# Refining an antibody Fv against a NIPSNAP domain

The starting design is an antibody Fv that settles into no well-defined position on its modelled target, a NIPSNAP domain-containing protein from Xanthobacteraceae. All structures here are computed, and every verdict on binding comes from a prediction of the interface, not a measurement.

Target: MIVEERTYILHTYASVNEYLAIYASEGLPVQLEVLGGFLGYFSTEIGVQNQLVHLWGYENLEVRRERRAKLAQQPAWQACLKKIRPMIMTMENRIMIPTAFSPLPGALMHRADPS

Starting design: VH: EVQLQESGPSLVKPSQTLSLTCSVTGDSITNYFWSWIRKFPGNKLEYMGYIDILGNAHYHPSLKSRISITRDTSKNQHYLQLSSVTTEDTATYYCANLLGKYWGEGTLVTVSA VL: DIVLTQSPATLSVTPGDSVSLSCRASQSISSSLHWYQQKSHESPRLLIKYVDERLSGIPSRFSGSGSGTDFTLSINSVETEDFGMYFCQQTYSSPRTFGGGTKLEIK

Predicted structure:
Amino acid sequence: MIVEERTYILHTYASVNEYLAIYASEGLPVQLEVLGGFLGYFSTEIGVQNQLVHLWGYENLEVRRERRAKLAQQPAWQACLKKIRPMIMTMENRIMIPTAFSPLPGALMHRADPS
Amino acid sequence: EVQLQESGPSLVKPSQTLSLTCSVTGDSITNYFWSWIRKFPGNKLEYMGYIDILGNAHYHPSLKSRISITRDTSKNQHYLQLSSVTTEDTATYYCANLLGKYWGEGTLVTVSA
Amino acid sequence: DIVLTQSPATLSVTPGDSVSLSCRASQSISSSLHWYQQKSHESPRLLIKYVDERLSGIPSRFSGSGSGTDFTLSINSVETEDFGMYFCQQTYSSPRTFGGGTKLEIK
């Protein structure tokens, strides 16, 4: 099992609240259905401003590749990206291995849609 | 384990409002998108709509003028209301999560004078 | 609305047979097709999402294939518990729609 951490920094002229409103309504449902394994989505209170951090679990890198390829084909996801991508200044990711004591309950892995 | 149960009247008169409740146990309803689906006589399934994680509802265009999907997070319930019903609304009604891993047992609603 | 056409309407088989159920979309739906099973007096059960991703707990005798407009659910060596209705669903565009179903019954 792997966990992908994705980190976005929005442009200083972009609103984090506006981004999250669009994403929650138009993007998140598509990602939950296609990707599954949603672990959390966070805005940074103290530290790098306009930063978002979100976490996704996959069985392995091959499953991740296949599901992200399917996501890229979704018209609803493409439409959401047209609205939010201009707001994003940088994107980074990390692929991490959960430790044995990571609290990754099955219910969190199945939120909104089975994965 | 997440479990769903529909409740409400089994008989509704034409022109009235059909009101159903989905009671959810095993997790908070704020952690899921919730759908209503109905099955007509003759095995035809119709996706009626869903409520998203923010509490905003999304409806089938043919039902938009007479459907309401809402939730009460304190009761861990979500609701279907369908106004101005006719005999063509006779169906088994199911609540489910967005892509349908979890389903209620279904409840038959008959619209008849 | 995207229409999903399932064929055949009824499929009569003997346990142990291998079968294929067809779902055809009125326009391309890419990979946004899902398969459900509904046994008599039960609620639907999601078997396969996004063409080929079998859900946890679903037997390996179930598999899905296809893309675009033509999709197939395959059942290798049908078992007695597999009899019932099978529905496809698309989530490519709103409104989400179901196919008319295929009844899998004992010969």
């Amino acid at each position: 099992m792997i966990v992908e951490e994705r980190t976005y920094i929005l442009h200083t002229y972009a609103s984090v609240n506006e981004y999250l409103a669009i994403y929650a309504s138009e993007g998140l449902p598509v990602q939950l259905e296609v990707l599954g394994g949603f672990l959390g989505y966070f805005s940074t209170e103290i530290g790098v401003q306009n930063q978002l951090v979100h976490l996704w679990g996959y069985e392995n890198l091959e499953v991740r590749r296949e599901r992200r390829a399917k996501l890229a084909q979704q018209p609803a996801w493409q439409a959401c990206l047209k609205k939010i991508r201009p707001m994003i200044m940088t994107m980074e990711n990390r692929i991490m291995i959960p430790t044995a004591f990571s609290p990754l309950p099955g219910a969190l892995m199945h939120r909104a849609d089975p994965s | 384990e997440v479990q769903l149960q529909e409740s409400g009247p089994s008989l509704v008169k034409p022109s009235q409002t059909l009101s159903l409740t989905c009671s959810v146990t095993g997790d908070s309803i704020t952690n899921y998108f919730w759908s209503w689906i109905r099955k007509f006589p003759g095995n035809k399934l119709e996706y009626m709509g869903y409520i998203d994680i923010l509490g905003n509802a999304h409806y089938h265009p043919s039902l938009k003028s007479r459907i309401s999907i809402t939730r009460d997070t304190s009761k861990n319930q979500h609701y279907l209301q369908l106004s101005s019903v006719t005999t063509e609304d006779t169906a088994t009604y199911y609540c489910a999560n967005l892509l349908g891993k979890y389903w209620g047992e279904g409840t038959l609603v008959t619209v008849s004078a | 609305d995207i229409v999903l056409t399932q064929s055949p309407a009824t499929l009569s088989v003997t346990p142990g047979d291998s079968v294929s159920l067809s779902c055809r979309a009125s326009q391309s739906i890419s990979s946004s097709l899902h398969w459900y099973q509904q046994k008599s007096h039960e609620s639907p059960r999601l078997l396969i999402k996004y063409v080929d991703e079998r859900l946890s707990g679903i037997p390996s005798r179930f598999s899905g294939s296809g893309s675009g407009t033509d999709f197939t659910l395959s059942i290798n060596s049908v078992e007695t518990e597999d009899f019932g209705m099978y529905f496809c669903q698309q989530t490519y565009s709103s409104p989400r729609t179901f196919g008319g179903g295929t009844k899998l019954e004992i010969k």

The prefixes H: and L: mark the binder's heavy and light chains, and unprefixed residues belong to the target. Numbering runs sequentially along each chain and follows no antibody scheme. Each step mutates the incumbent, the best design so far, and is compared with it.

## Step 1: L:Y92S

Under L:Y92S, the predicted interface becomes far stronger. The Fv now takes a definite position, with L:Ser92 in CDR-L3 resting against Pro75 and forming a backbone-to-backbone hydrogen bond with Ala76. Such a bond requires the two main chains to come close, which the bulky tyrosine may have prevented. This variant becomes the incumbent.

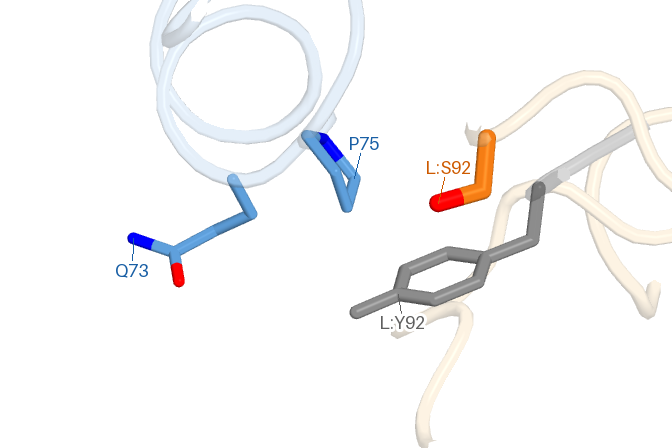
L:Y92S is shown near Gln73 and Pro75, with the old side chain in gray, the new one in orange and target residues in blue. Here and below, any dashes link polar atoms that lie close in one sampled model; only those that persist from model to model count as bonds in the text.

## Step 2: L:Y50Q

The computed affinity of the L:Y50Q variant is lower than the incumbent's. L:Tyr50, in CDR-L2, hydrogen-bonds to Glu33 and lies against Glu33, Val34, Lys70 and Gln74. Glutamine keeps only the Val34 contact, and the pose shifts. H:Leu99 gains a contact with Asp113, but L:Ser30 and L:Ser92 leave Pro75, and L:Lys49 loses its hydrogen bond to the Glu33 backbone. The broad ring appears to brace the light chain on the target, so tyrosine stays.

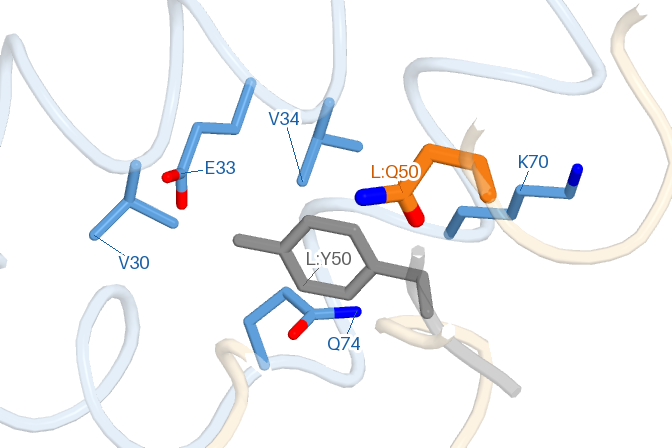
L:Y50Q is shown with Val30, Glu33, Val34, Lys70 and Gln74.

## Step 3: H:G100F/L:S30N

H:G100F/L:S30N yields a binder predicted to grip the target less firmly. Position H:100, in CDR-H3, makes no lasting target contact as either residue. In CDR-L1, L:Asn30 reproduces the serine's hydrogen bond to the Gln73 backbone and its contact with Pro75. The contacts do not explain the decline, and both mutations are dropped.

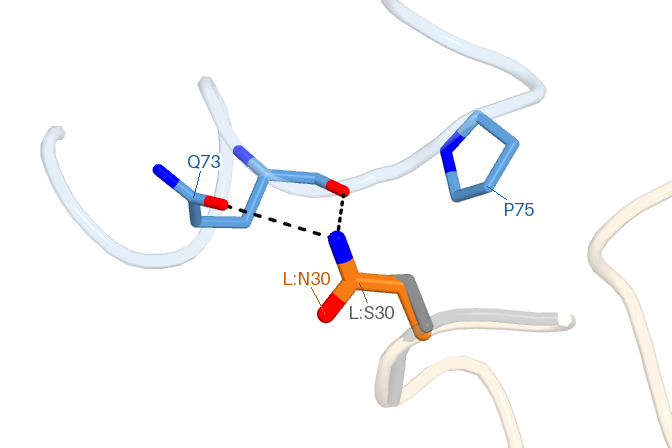
L:S30N is shown beside Gln73 and Pro75.

## Step 4: H:F33W/H:L99F/L:D52A/L:S92N

With H:F33W/H:L99F/L:D52A/L:S92N, the modelled interface becomes far weaker. The Fv no longer has a reliable placement. In the incumbent, H:Phe33 of CDR-H1 sits against Ala24, Leu28, Pro29 and Leu32, H:Leu99 meets Glu33, L:Asp52 grazes Lys70, and L:Ser92 adjoins Pro75 and Ala76. Three of these side chains grow, so crowding is plausible, but no single mutation can be blamed. None is kept.

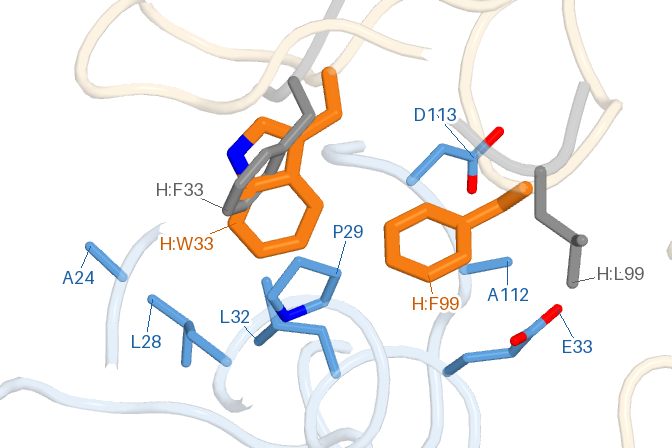
H:F33W and H:L99F are shown with target residues including Ala24, Leu28, Pro29, Leu32 and Glu33.

## Step 5: L:I29L

The L:I29L variant's predicted affinity falls far below the incumbent's. L:Ile29, in CDR-L1, only brushes Pro75, yet with leucine the pose becomes uncertain. So light a contact does not account for the loss. Moving the side chain's branch point may reshape the loop, whose next three serines all hydrogen-bond to the target. Isoleucine is retained.

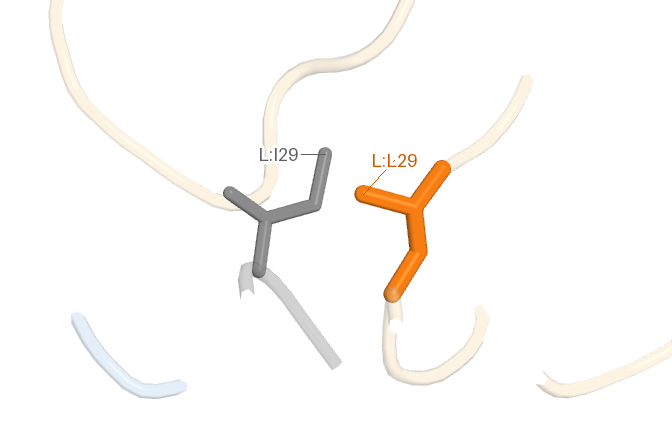
L:I29L is shown with no target residue near enough to be drawn.

## Step 6: H:F33N

H:F33N gives a binder expected to hold the target far less firmly. Phenylalanine covers the nonpolar patch of Ala24, Leu28, Pro29 and Leu32, whereas the asparagine variant finds no dependable position. A small polar amide probably cannot replace the ring's hydrophobic surface. The incumbent stands.

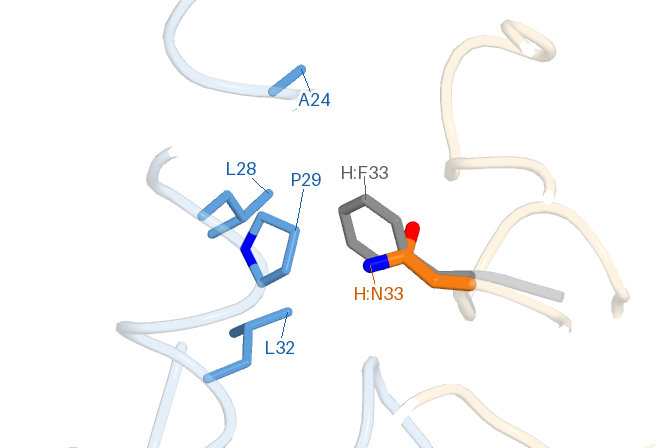
H:F33N is shown with Ala24, Leu28, Pro29 and Leu32.

## Step 7: H:Y32Q/L:S31L/L:S32Y/L:Y50K

Under H:Y32Q/L:S31L/L:S32Y/L:Y50K, the computed interface is far weaker. No clear binding position survives. H:Tyr32 has no persistent target contact to lose, but L:Ser31 and L:Ser32 both hydrogen-bond to Gln74, and their replacements are much larger. Lysine also removes the L:Tyr50 ring and could bring a positive charge near Lys70. Any of these changes may contribute, and the set is discarded.

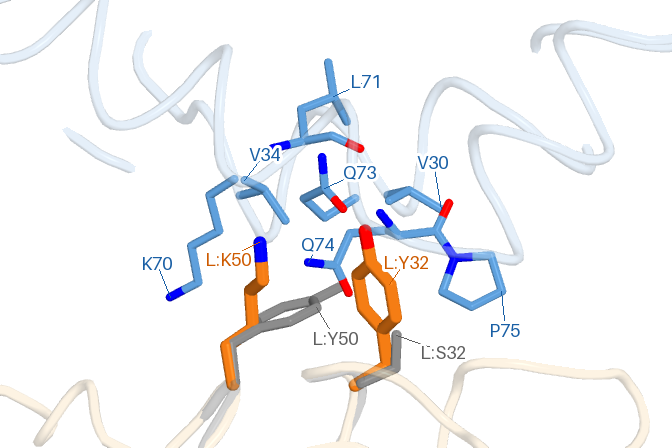
L:Y50K and L:S32Y are shown near Val34, Lys70, Gln74 and Pro75, with the variant laid onto the earlier design's pose.

## Step 8: H:N97I/H:L98R

The H:N97I/H:L98R variant's predicted affinity is about the same as the incumbent's. In CDR-H3, H:Arg98 preserves the leucine's contact with Pro29 and adds a salt bridge to Glu33. Position H:97 trades a faint contact with Pro114 for faint ones with Ala112 and Asp113, while H:Asn31 and H:Tyr32 now meet Arg111. The cost of stripping water from the charged groups may cancel what the bridge supplies. Neither mutation is carried forward.

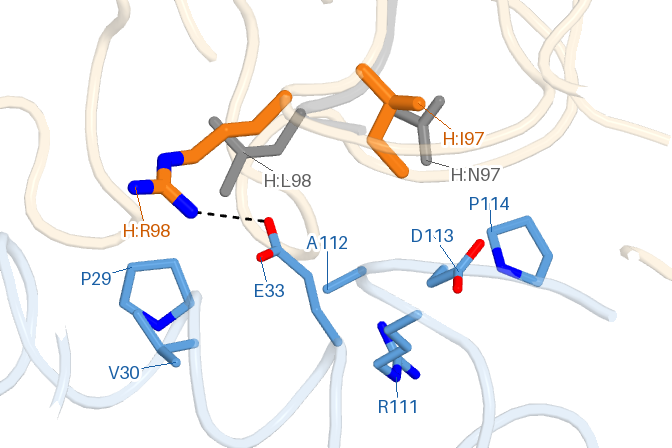
H:L98R and H:N97I are shown with Pro29, Val30, Glu33 and the stretch from Arg111 to Pro114.

## Step 9: H:N31Y/H:L99H/L:L55E/L:T91S

H:N31Y/H:L99H/L:L55E/L:T91S produces a binder with a far looser predicted grip. H:His99 keeps the leucine's contact with Glu33 and also reaches Pro29, hydrogen-bonding to its backbone. Positions H:31 and L:55 stay clear of the target, and L:91 still just grazes Ala76. Meanwhile L:Lys49 loses its hydrogen bond to the Glu33 backbone. That loss may matter, but the contacts hardly explain so large a decline. All four mutations are dropped.

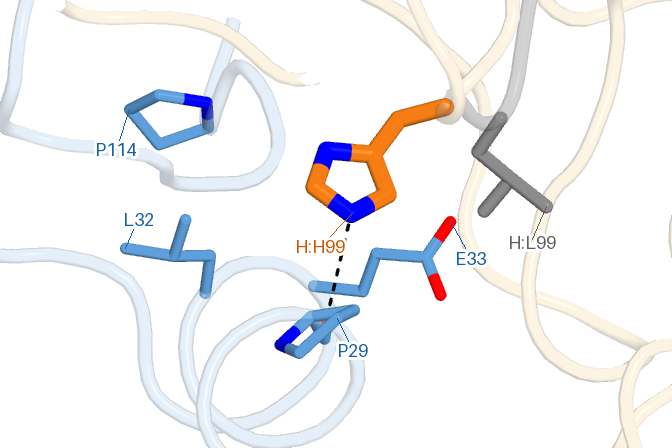
H:L99H is shown with Pro29, Leu32, Glu33 and Pro114.

## Step 10: H:D52Y/L:S32A/L:Y50Q/L:S92N

With H:D52Y/L:S32A/L:Y50Q/L:S92N, the predicted interface again becomes far weaker. The Fv's placement is unresolved. L:Y50Q is already unfavorable alone, and L:S32A removes a hydroxyl beside Gln74. Larger side chains also replace L:Ser92, next to Pro75, and H:Asp52, which skims Ala24 and Ser25 from CDR-H2. The fall exceeds that of step 2, suggesting that the other three mutations collectively add to the damage. The incumbent is unchanged.

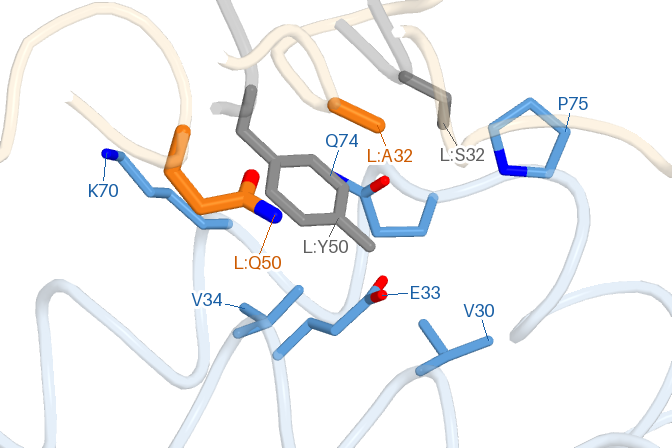
L:Y50Q and L:S32A are shown with Glu33, Val34, Lys70, Gln74 and Pro75.

## Step 11: H:F33Y

The computed affinity of the H:F33Y variant is higher than the incumbent's. Tyrosine keeps the ring against Ala24, Pro29 and Leu32, gives up Leu28, and adds a hydrogen bond to the Ala24 backbone. Unlike asparagine in step 6, it supplies a polar group while still covering the nonpolar patch, which likely explains the gain. This variant is the new incumbent.

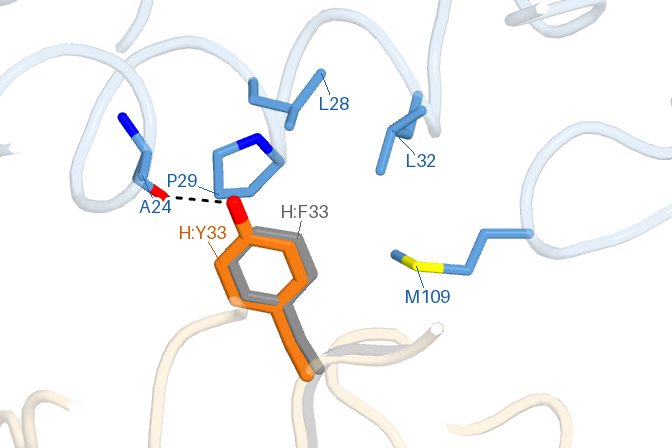
H:F33Y is shown with Ala24, Leu28, Pro29, Leu32 and Met109.

## Step 12: H:Y32N/L:E53D

H:Y32N/L:E53D yields a binder predicted to grip more firmly. Position H:32 has no stable target contact before or after. In CDR-L2, L:Glu53 forms a salt bridge with Lys70, which the shorter aspartate scarcely reaches, and H:Lys101 loses its contact with Pro114. These losses do not explain a gain, and the two mutations cannot be separated here. Both pass into the incumbent.

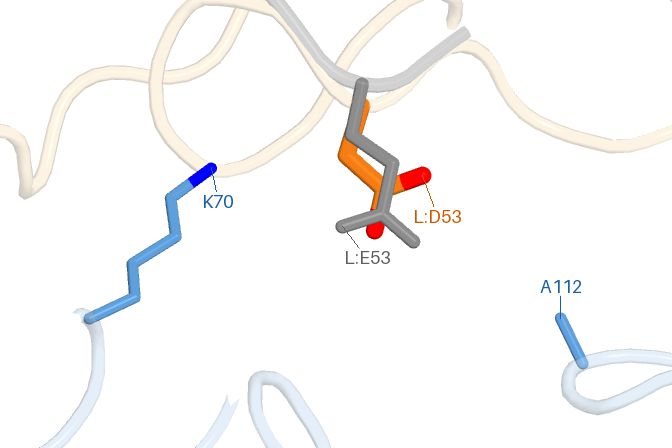
L:E53D is shown with Lys70 and Ala112.

## Step 13: H:I53V/H:H58K/H:L99A/L:S92A

Under H:I53V/H:H58K/H:L99A/L:S92A, the modelled interface becomes stronger. In CDR-H2, H:Lys58 exchanges the histidine's hydrogen bond to Ser25 for close contact and a salt bridge with Glu26, although it also approaches the like-charged Lys83. H:Asp52 settles against Ser25.

The three trimmed side chains keep their partners. H:Val53 brushes Ala24, H:Ala99 meets Glu33, and L:Ala92 retains both the Pro75 contact and the backbone bond to Ala76, so the serine hydroxyl appears dispensable. The new salt bridge is a plausible source of the gain, but it is not tested alone. All four mutations are carried forward.

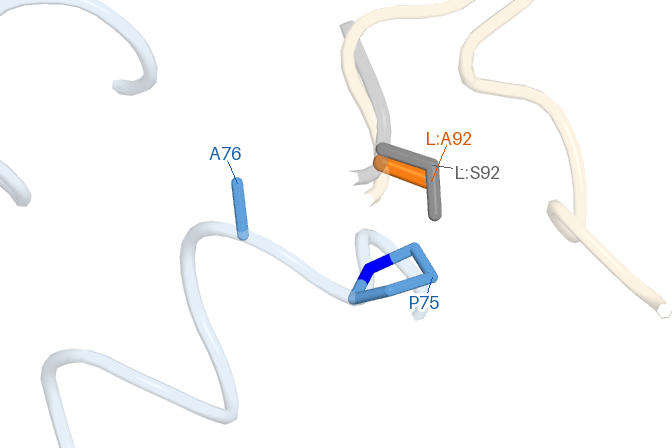
L:S92A is shown beside Pro75 and Ala76.

## Step 14: L:D53Y

The L:D53Y variant's expected affinity roughly matches the incumbent's. Where aspartate grazes Lys70, tyrosine lies against Arg111 and hydrogen-bonds to Asp113. L:Ser56 also bonds to Asp113, H:Asn97 bonds to the Ser115 backbone, and L:Lys49 swaps its backbone hydrogen bond with Glu33 for a salt bridge. Most of the new contacts involve the target's C-terminal tail, which may be too mobile to offer much support. Aspartate stays.

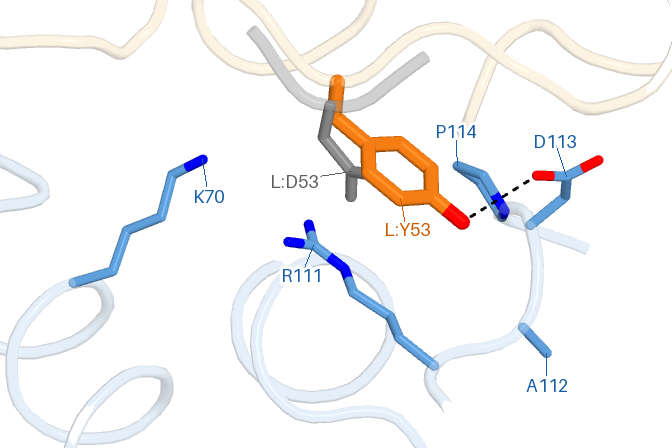
L:D53Y is shown with Lys70 and the stretch from Arg111 to Pro114.

## Step 15: L:S30K

L:S30K gives a binder predicted to grip about as firmly as the incumbent. Lysine keeps the contact with Pro75 but loses the serine's hydrogen bond to the Gln73 backbone. That bond therefore seems to contribute little, and the position apparently has room for a long side chain. The mutation is not adopted.

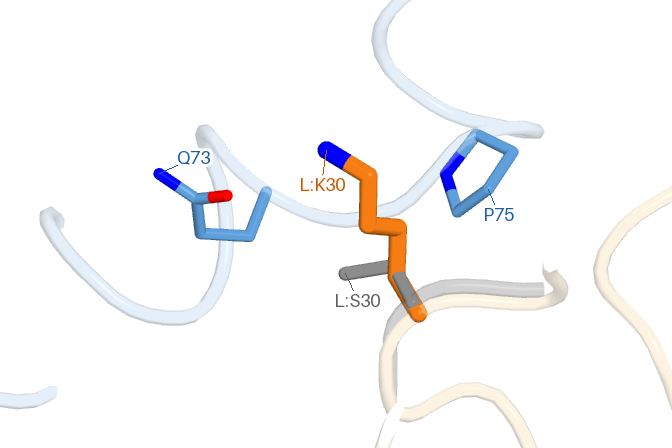
L:S30K is shown beside Gln73 and Pro75.

## Step 16: L:S56N

Under L:S56N, the computed interface becomes neither appreciably stronger nor weaker. L:Ser56, in CDR-L2, has no regular partner on the target, and asparagine only just reaches Asp113. Swapping small polar residues at the rim probably changes too little to matter. Serine is retained.

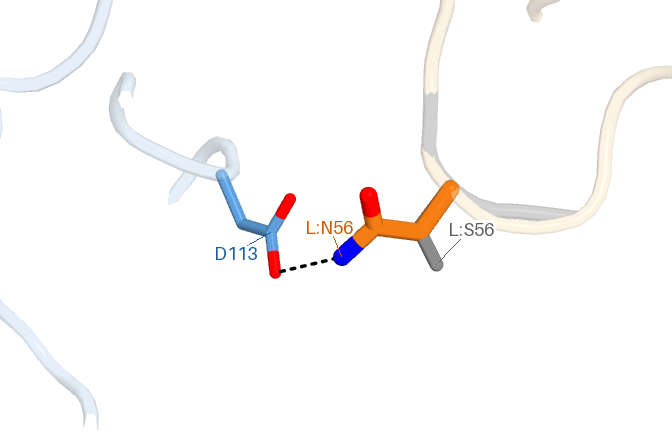
L:S56N is shown with Asp113.

## Step 17: H:Y33R

The predicted affinity of the H:Y33R variant is far lower than the incumbent's. Arginine still meets Pro29 but loses both the contact with Ala24 and the hydrogen bond to its backbone. A flexible, charged side chain seems as poorly suited to this nonpolar patch as the small amide of step 6. Tyrosine remains.

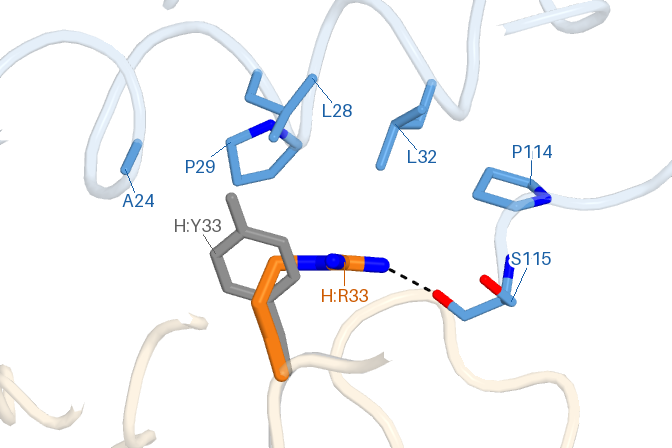
H:Y33R is shown with Ala24, Leu28, Pro29, Leu32, Pro114 and Ser115.

## Step 18: L:D53E

L:D53E yields a binder whose modelled grip is about as firm as the incumbent's. Glutamate restores this position's salt bridge with Lys70, but L:Asp52 loses its own, and L:Tyr50 loses a backbone hydrogen bond to the same lysine. Lys70 seems simply to change partners. The result hints that H:Y32N contributed to the gain in step 12, although the surrounding sequence has since changed. The incumbent is kept.

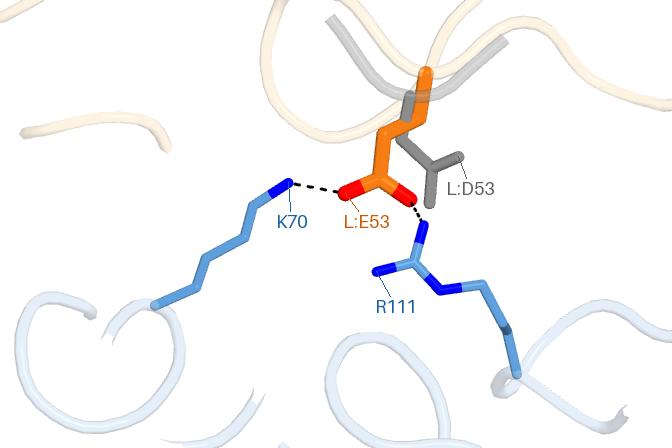
L:D53E is shown with Lys70 and Arg111.

## The resulting design

The best design overall is that of step 13, which differs from the start by H:Y32N/H:F33Y/H:I53V/H:H58K/H:L99A/L:E53D/L:Y92A. Its interface is confidently modelled, and its predicted binding is far stronger than the starting design's.

Final design: VH: EVQLQESGPSLVKPSQTLSLTCSVTGDSITNNYWSWIRKFPGNKLEYMGYIDVLGNAKYHPSLKSRISITRDTSKNQHYLQLSSVTTEDTATYYCANLAGKYWGEGTLVTVSA VL: DIVLTQSPATLSVTPGDSVSLSCRASQSISSSLHWYQQKSHESPRLLIKYVDDRLSGIPSRFSGSGSGTDFTLSINSVETEDFGMYFCQQTASSPRTFGGGTKLEIK

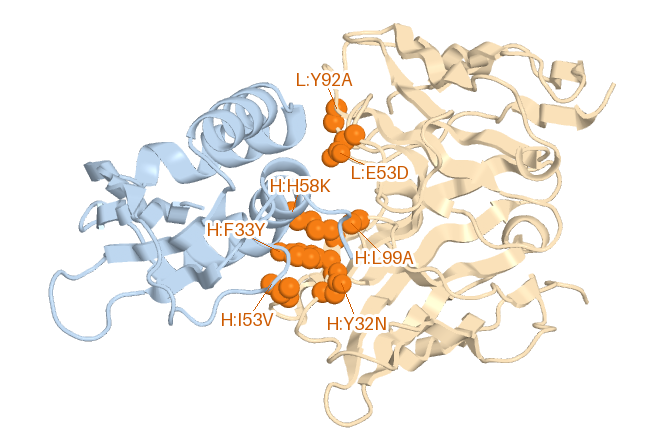
The whole final complex is shown with the target in pale blue, the binder in pale orange and the side chains that differ from the start as orange spheres.

## What this target wants from a binder

The predictions favor a binder that spans two largely helical stretches, Ala24 to Val34 and Lys70 to Ala76, with an aromatic anchor from each chain. At H:33, tyrosine does best, covering Ala24 and Pro29 while bonding to the Ala24 backbone. At L:50, tyrosine links the two stretches by bonding to Glu33 and lying against Val34, Lys70 and Gln74.

Beside Pro75 and Ala76, the predictions favor a small residue at L:92, either serine or alanine, which probably lets the backbones pair. The best design also keeps L:Ile29 and the Gln74-bonding serines at L:31 and L:32, though these serines are never changed alone. Its supporting polar contacts include H:Lys58 with Glu26, L:Asp52 with Lys70, and L:Lys49 with the Glu33 backbone.

The substitutions to avoid, on these predictions, are asparagine or arginine at H:33, glutamine at L:50, leucine at L:29 and tyrosine at L:92. Positions L:30, L:53 and L:56 are more tolerant, and extra contacts with the target's C-terminal tail bring no clear predicted gain.